Scientist: The target is UPF0434 protein CMI03_12120, with this sequence: MDKQLLSMLVCPLCKGKLKLDSDAAELLCTFDGLAFPIQDGVPVMLEGEARRMSEEEKLEKAEKAAKPAAQE

The starting binder is a nanobody, numbered sequentially along its chain: EVQLVESGGGLVQPGGSLRLSCAASGFNIYNYFLYWVRQAPGKGLEWVSEISSLLPGPKYPQSVRGRFTISRDNAKNTLYLQMNSLRPEDTAVYYCAKDPGIVYLDEIRIEDLVRGQGTLVTVSS

Here is the predicted structure of the unmutated complex.
Amino acid sequence: MDKQLLSMLVCPLCKGKLKLDSDAAELLCTFDGLAFPIQDGVPVMLEGEARRMSEEEKLEKAEKAAKPAAQE
Amino acid sequence: EVQLVESGGGLVQPGGSLRLSCAASGFNIYNYFLYWVRQAPGKGLEWVSEISSLLPGPKYPQSVRGRFTISRDNAKNTLYLQMNSLRPEDTAVYYCAKDPGIVYLDEIRIEDLVRGQGTLVTVSS
């Protein structure tokens, strides 16, 4: 499965795009506050298996992306 | 403290081989998209390999496919690049790199990667 196919994975609730959290080995839906575990390279895309993020974590992770806004 | 330290560069004749190493600390390499990128004199950064536990295998641009092999040793937290059949156009500073930690998979750009200090590879007779 290439990266393009992985990027097609969506939150099972809102169908929103997922962020990879490489440190945690999770795919995040920051809209619903769900963190889906990646186990031995395999994403577990089930709501019942997802970790729920606190509101603080949800906001923190929603602000992070591949690139923060560049300073001029 | 995230650190990436490349080593193994040097002068080699065309047709030769080198193995680059990248010692990583402050993060677990297994969980990241990892890269070798290079910068030839007067040129921009170019991808030369990608590896991830989320991909079925390593990826390479056509310019190095069949000659370069990326690998990793998760126990040593170390990334490798085996370079064979080297050509003068492979002359560059080689960097190991990782994704920035939190990223959309279709938005990983070369300029957003976290790189080490680089190791110089010169291919010349």
């Amino acid at each position: 499965m290439d990266k393009q196919l992985l990027s097609m994975l969506v939150c099972p609730l809102c169908k929103g795009k997922l962020k990879l959290d490489s440190d945690a080995a999770e795919l995040l839906c920051t809209f619903d506050g769900l963190a889906f575990p990646i186990q031995d390279g395999v994403p577990v895309m089930l709501e019942g298996e997802a970790r729920r993020m606190s509101e603080e974590e949800k906001l923190e992770k929603a602000e992070k992306a591949a690139k923060p806004a560049a300073q001029e | 403290e995230v650190q990436l330290v490349e080593s193994g560069g040097g002068l080699v004749q065309p047709g030769g081989s080198l193995r680059l190493s990248c010692a990583a600390s402050g993060f677990n390499i297994y969980n990241y998209f990892l890269y070798w990128v290079r910068q030839a004199p007067g040129k921009g950064l170019e991808w030369v390999s990608e590896i991830s536990s989320l991909l079925p295998g390593p990826k390479y641009p056509q310019s190095v496919r069949g000659r370069f092999t990326i690998s990793r040793d998760n126990a040593k937290n170390t990334l490798y690049l085996q370079m064979n059949s080297l050509r003068p156009e492979d002359t560059a500073v080689y960097y190991c790199a990782k994704d920035p930690g939190i990223v959309y998979l279709d938005e990983i750009r070369i300029e957003d990667l976290v790189r080490g200090q680089g190791t110089l590879v010169t291919v010349s007779s």

Colleague: Every structure and every effect on binding here comes from computation, not from experiment.

Scientist: What happens with Y32→S in the binder's CDR1 loop together with I102→Y in CDR3?

Colleague: Predicted affinity decreases. Y32 rests against target S22 and D23 and hydrogen-bonds to D23, whereas serine only grazes S22. Y102 keeps the isoleucine's contacts and adds target L28. Losing the Y32 contacts is a plausible cause, but this mutant cannot separate the substitutions.

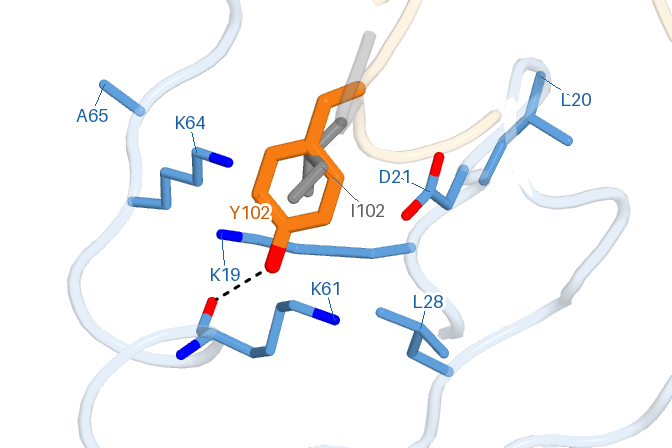
I102→Y near target K19, D21, L28 and K61, with the old side chain gray, the new one orange and target residues blue. Dashes in these pictures mark polar contacts in a single prediction; only those that persist from model to model count as bonds in the text.

Scientist: What about L54→F, in CDR2?

Colleague: Computed binding goes down. Leucine fits against target L6, I38 and G41. Phenylalanine keeps I38 and reaches target L20, but gives up L6 and G41. Both side chains are hydrophobic, so this patch probably cares about shape as well.

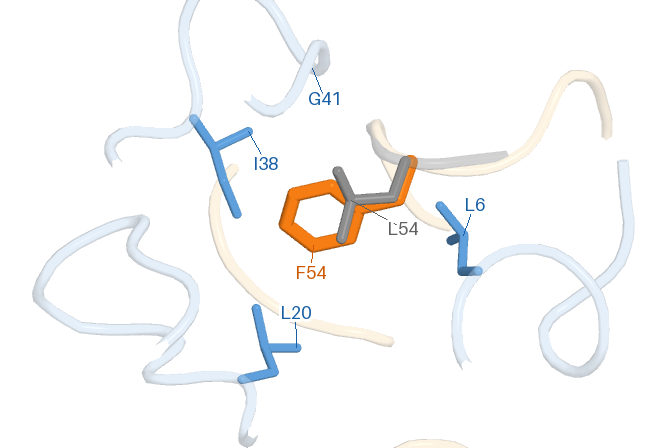
L54→F among target L6, L20, I38 and G41.

Scientist: And I102→L?

Colleague: Predicted affinity is essentially unchanged, so the starting design remains the parent sequence. Leucine still lies against target K19, D21 and K61. Its contact with target K64 goes, as does the packing of binder V103 against target L20, apparently at little cost.

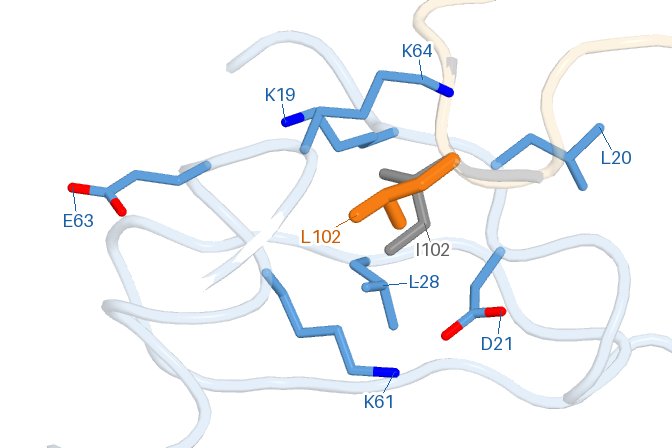
I102→L beside target K19, D21, K61 and K64.

Scientist: How does I108→D, in CDR3, fare?

Colleague: It is predicted to impair binding. Isoleucine only brushes target K3, while aspartate forms a salt bridge with it, and binder Y35 gains a hydrogen bond to the same lysine. Those gains don't explain the result. Perhaps stripping water from the new charge costs more than the pairing returns.

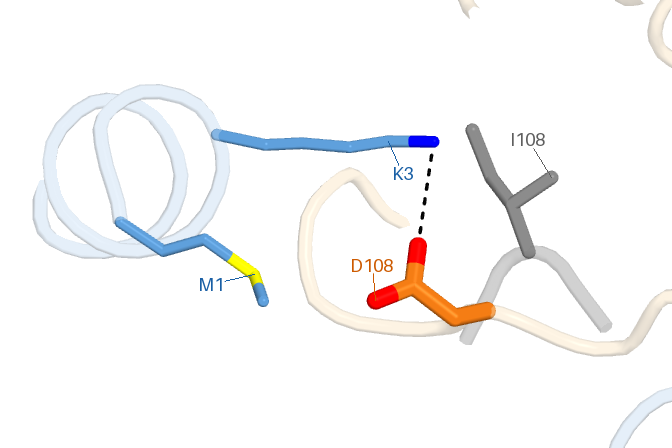
I108→D with target M1 and K3.

Scientist: What does Y32→H do alongside I102→W?

Colleague: The pair lowers predicted affinity. Histidine keeps the hydrogen bond to target D23 but no longer packs against it. Tryptophan trades target K19 and K64 for E60, and the backbone hydrogen bond between binder G101 and target S22 disappears. The bulky ring may displace CDR3, although either substitution could be responsible.

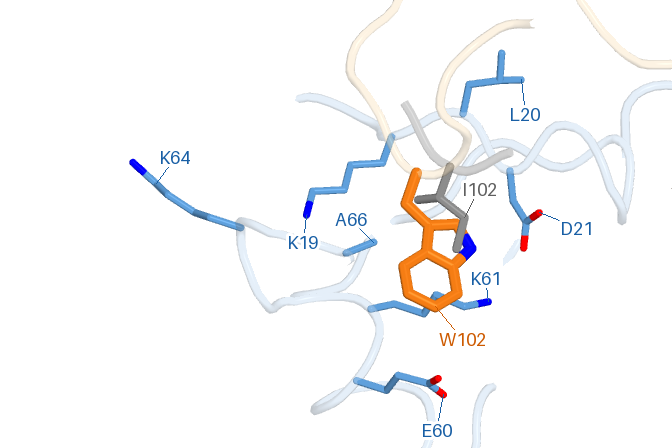
I102→W near target K19, D21, E60, K61 and K64.

Scientist: Does D99→H, in CDR3, make a difference?

Colleague: Computed binding stays about level, and the parent sequence keeps D99. Histidine preserves the hydrogen bond to target S22 and adds contact with target L20, while some packing elsewhere in CDR3 is lost. Hydrogen bonding may matter more here than negative charge.

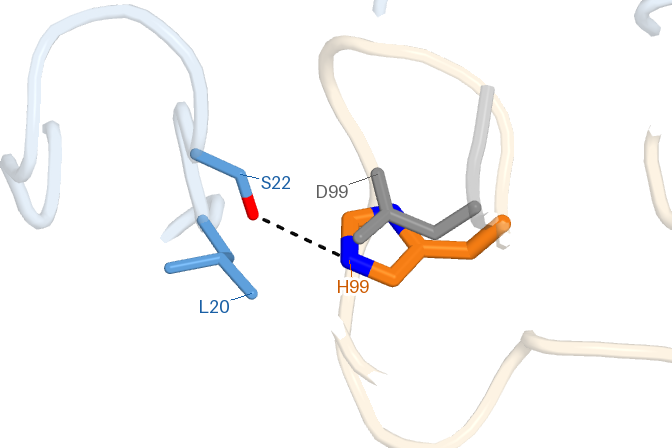
D99→H next to target L20 and S22.

Scientist: What about Y32→N by itself?

Colleague: Predicted affinity decreases. Asparagine still touches target S22 but loses both the packing and the hydrogen bond with D23, and binder D99 loses its bond to S22. This mutant isolates position 32, and suggests that tyrosine's reach and broad ring help hold this part of the target.

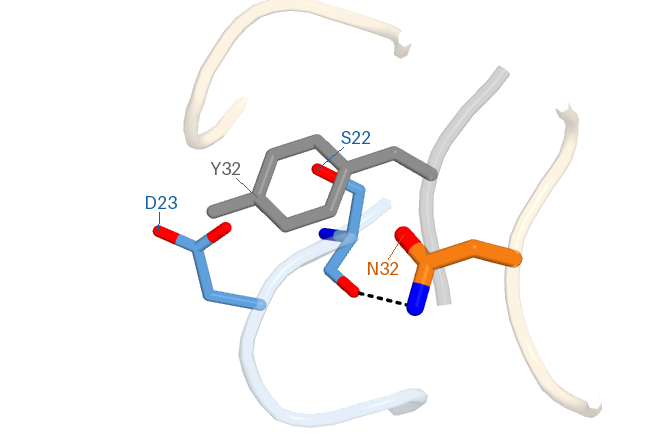
Y32→N facing target S22 and D23.

Scientist: And L105→R, in CDR3?

Colleague: Computed binding goes down sharply. Leucine nestles against target L6, S7 and L20, a largely nonpolar surface. The mutant cannot be placed reliably, so its contacts are unknown, but a long, charged side chain is probably a poor match for that patch.

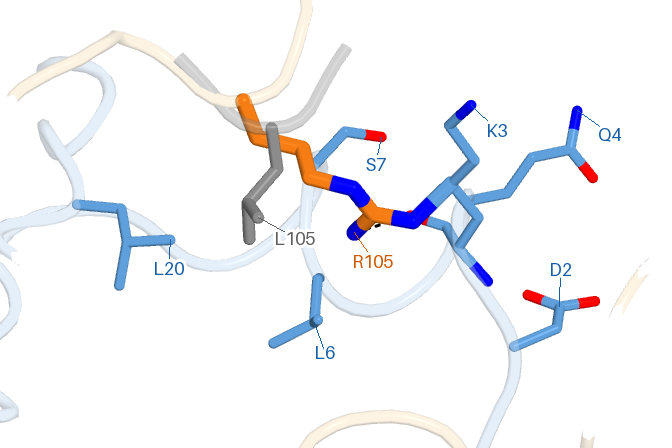
L105→R near target K3, L6, S7 and L20.

Scientist: What follows from Y104→D, next door?

Colleague: Predicted affinity hardly moves, and the substitution is not kept. Tyrosine lies along target K17, L18 and K19, whereas aspartate makes a salt bridge with K19. Binder E107 also loses its bridge to target K17. The new charge pair may roughly offset those losses.

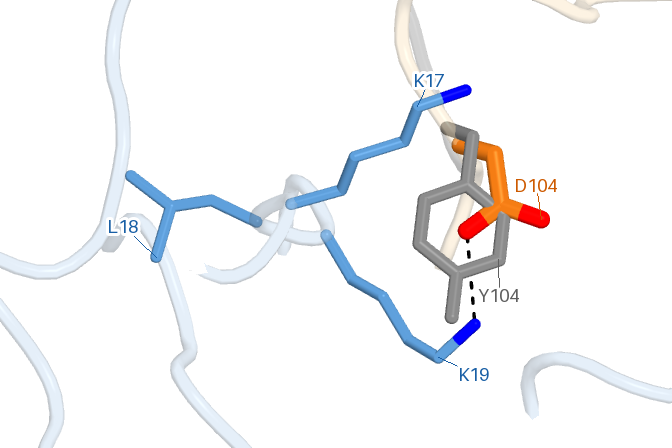
Y104→D alongside target K17, L18 and K19.

Scientist: How about E50→F, in CDR2?

Colleague: It is predicted to impair binding severely. Glutamate forms a salt bridge with target K3, while phenylalanine finds no lasting contact with the target. The likely reason is that the lysine loses its charged partner, though accommodating a large ring could add to the cost.

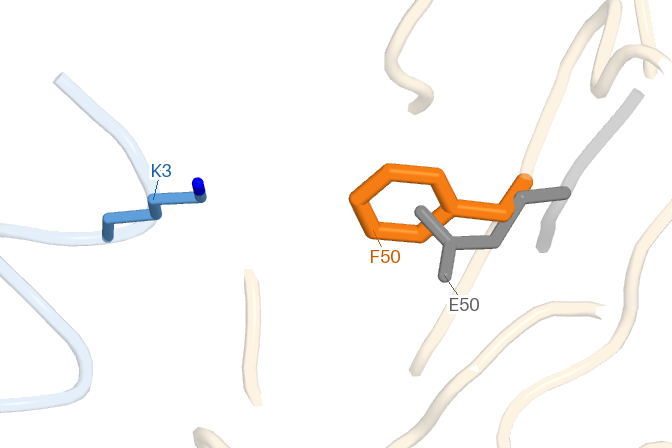
E50→F with target K3.

Scientist: Suppose E50→R is combined with Y104→F?

Colleague: Computed binding goes down. R50 pairs with target D2 in place of the glutamate's bridge to K3. F104 retains the tyrosine's contacts with target K17, L18 and K19, while binder I102 slips off K19. Losing the K3 bridge is again a reasonable suspect, but neither substitution is examined alone.

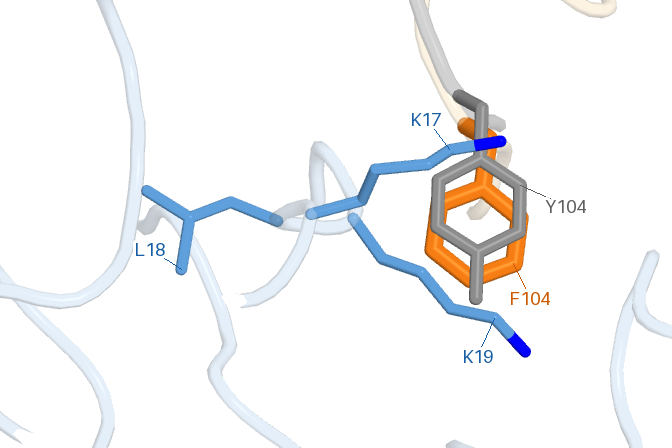
Y104→F beside target K17, L18 and K19.

Scientist: What does R109→Y, in CDR3, do?

Colleague: It leaves predicted affinity about where it is. Neither side chain has a stable contact with the target. A salt bridge appears between binder K59 and target D2 without evident benefit, and R109 stays.

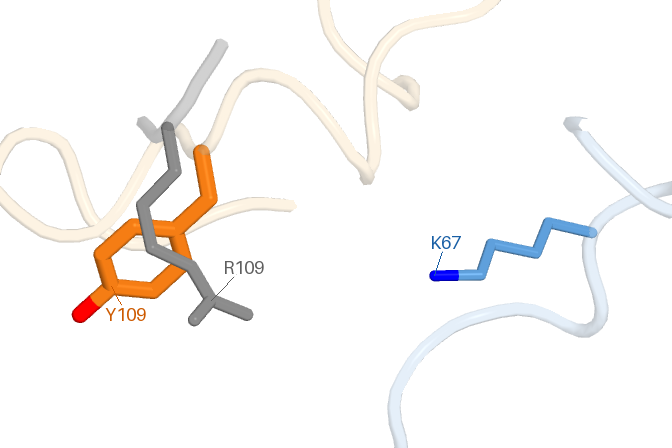
R109→Y with target K67.

Scientist: And K59→R, in CDR2?

Colleague: There is no appreciable change in computed binding, so K59 stays too. Lysine only skims target D2, and arginine sits near the positive charge of target K3. Any repulsion seems small, perhaps because this position is peripheral.

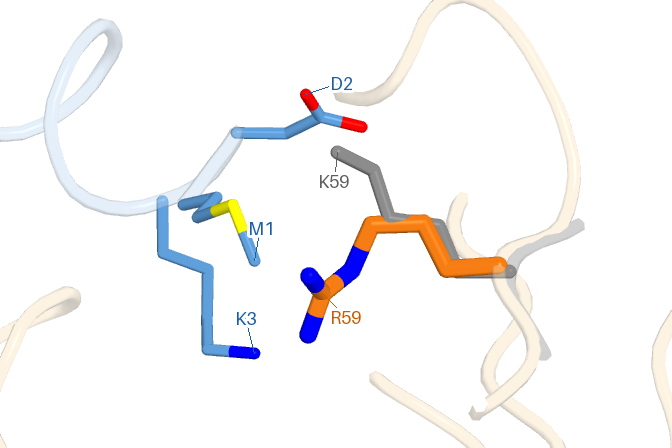
K59→R near target M1, D2 and K3.

Scientist: How does Y35→V, in CDR1, turn out?

Colleague: Predicted affinity decreases. Tyrosine makes only marginal contact with target K3, and valine makes no persistent contact, so the direct loss looks too small to explain it. Y35 does hydrogen-bond to K3 in several other mutants, which valine's side chain cannot do, and it might also support neighboring binder residues.

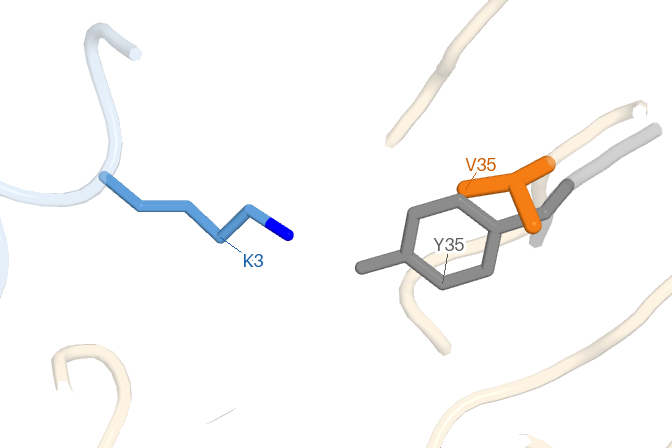
Y35→V with target K3.

Scientist: What about L55→M in CDR2 together with I108→R?

Colleague: This mutant is predicted to impair binding. L55 leans on target K3, whereas methionine just grazes target L6. R108 has as little contact with K3 as isoleucine does, but brings a positive charge near it. Lost packing, repulsion or both could contribute.

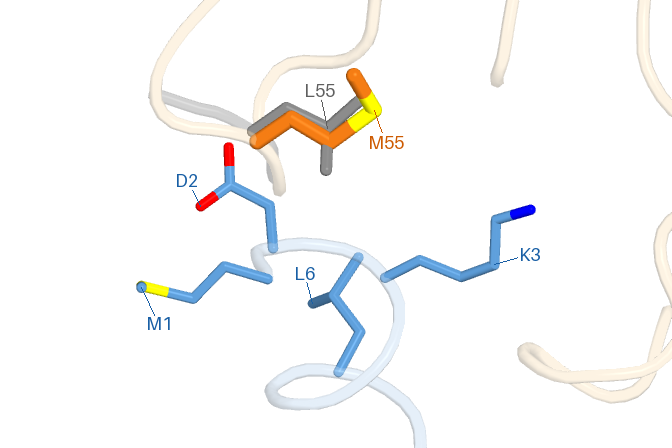
L55→M near target M1, D2, K3 and L6.

Scientist: And L55→N on its own?

Colleague: Computed binding holds steady, and the parent sequence is still the starting design. Asparagine replaces packing against target K3 with a hydrogen bond to its backbone, and binder L54 gains a backbone hydrogen bond with target M1. Polar contacts can apparently stand in for the leucine's packing.

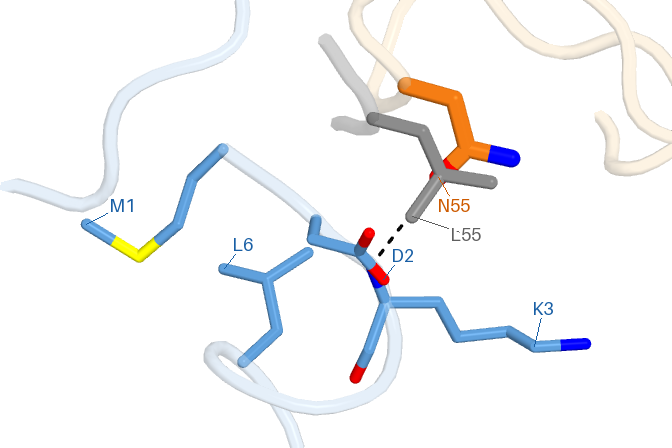
L55→N beside target M1, D2, K3 and L6.

Scientist: What happens when I102→L comes with L105→I?

Colleague: Predicted affinity increases, and this mutant becomes the parent sequence. L102 again keeps target K19, D21 and K61 and releases K64. I105 retains target L6 and L20 while exchanging S7 for K3. Since I102→L alone is neutral, the gain probably comes from L105→I or from the combination. Isoleucine stays hydrophobic but branches closer to the backbone, which may fit this surface better.

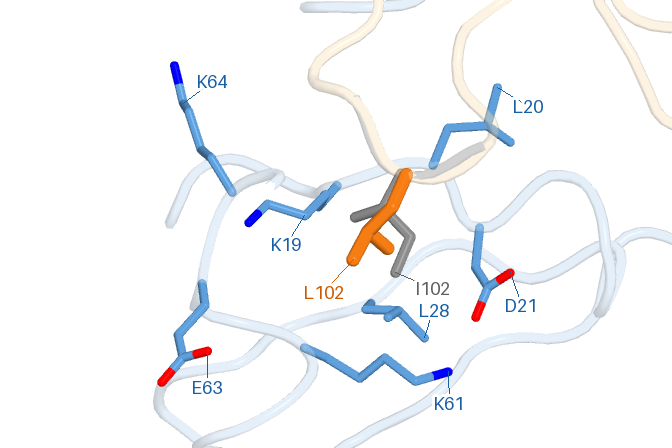
I102→L among target K19, D21, K61 and K64.

Scientist: On that parent sequence, what does D112→N in CDR3 do?

Colleague: Computed binding goes up, and the substitution is kept. Neither aspartate nor asparagine contacts the target consistently, although binder I105 now touches target S7. Direct contacts don't account for the gain; removing the charge may alter how CDR3 settles.

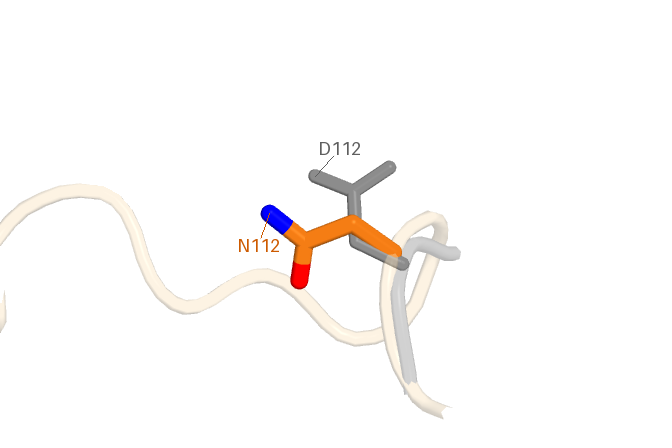
D112→N, with no target residue close enough to be drawn.

Scientist: Which design comes out best overall?

Colleague: The one carrying I102→L, L105→I and D112→N. Its predicted binding is far better than the starting design's, and its interface is modelled with confidence.

Its sequence is: EVQLVESGGGLVQPGGSLRLSCAASGFNIYNYFLYWVRQAPGKGLEWVSEISSLLPGPKYPQSVRGRFTISRDNAKNTLYLQMNSLRPEDTAVYYCAKDPGLVYIDEIRIENLVRGQGTLVTVSS

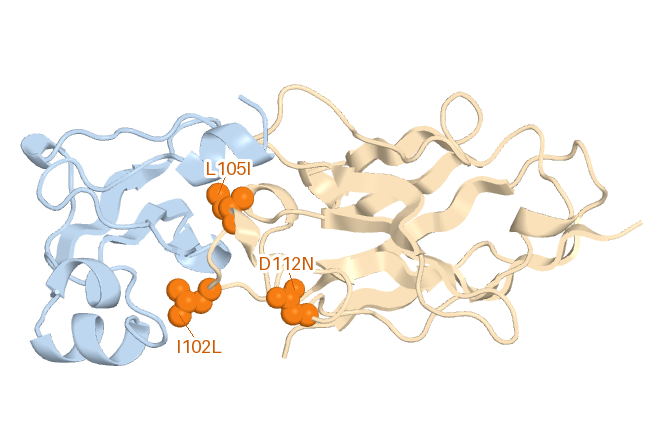
The whole final complex, with the target pale blue, the binder pale orange and side chains that differ from the start as orange spheres.

Scientist: So what does this target want from a binder?

Colleague: The predictions favor an acidic partner for target K3 at binder position 50, with F33, Y35 and L55 also gathered around that lysine. Beside it, the nonpolar surface formed by target L6, L20 and I38 suits medium-sized aliphatic side chains: leucine at binder position 54 and isoleucine at 105, the latter seen only together with L102. At binder position 32 they favor tyrosine, which both packs against and hydrogen-bonds to target D23.

In the best model, CDR3 runs along the target, with binder G101 and V103 making backbone hydrogen bonds to target S22 and L20, and binder D106 and E107 pairing with target K17. None of those binder residues is varied, so their importance is inferred from the structure. Binder positions 55, 99 and 104 each tolerate a substitution that preserves or replaces a contact, and neutral asparagine is preferred to aspartate at 112, away from the interface.

The predictions argue against removing the binder's acid at 50, putting arginine at 105 or phenylalanine at 54, and shrinking Y32 or Y35. They also warn against trusting a salt bridge merely because it forms: the mutants with D108 and R50 each make a new one, yet their predicted affinity decreases.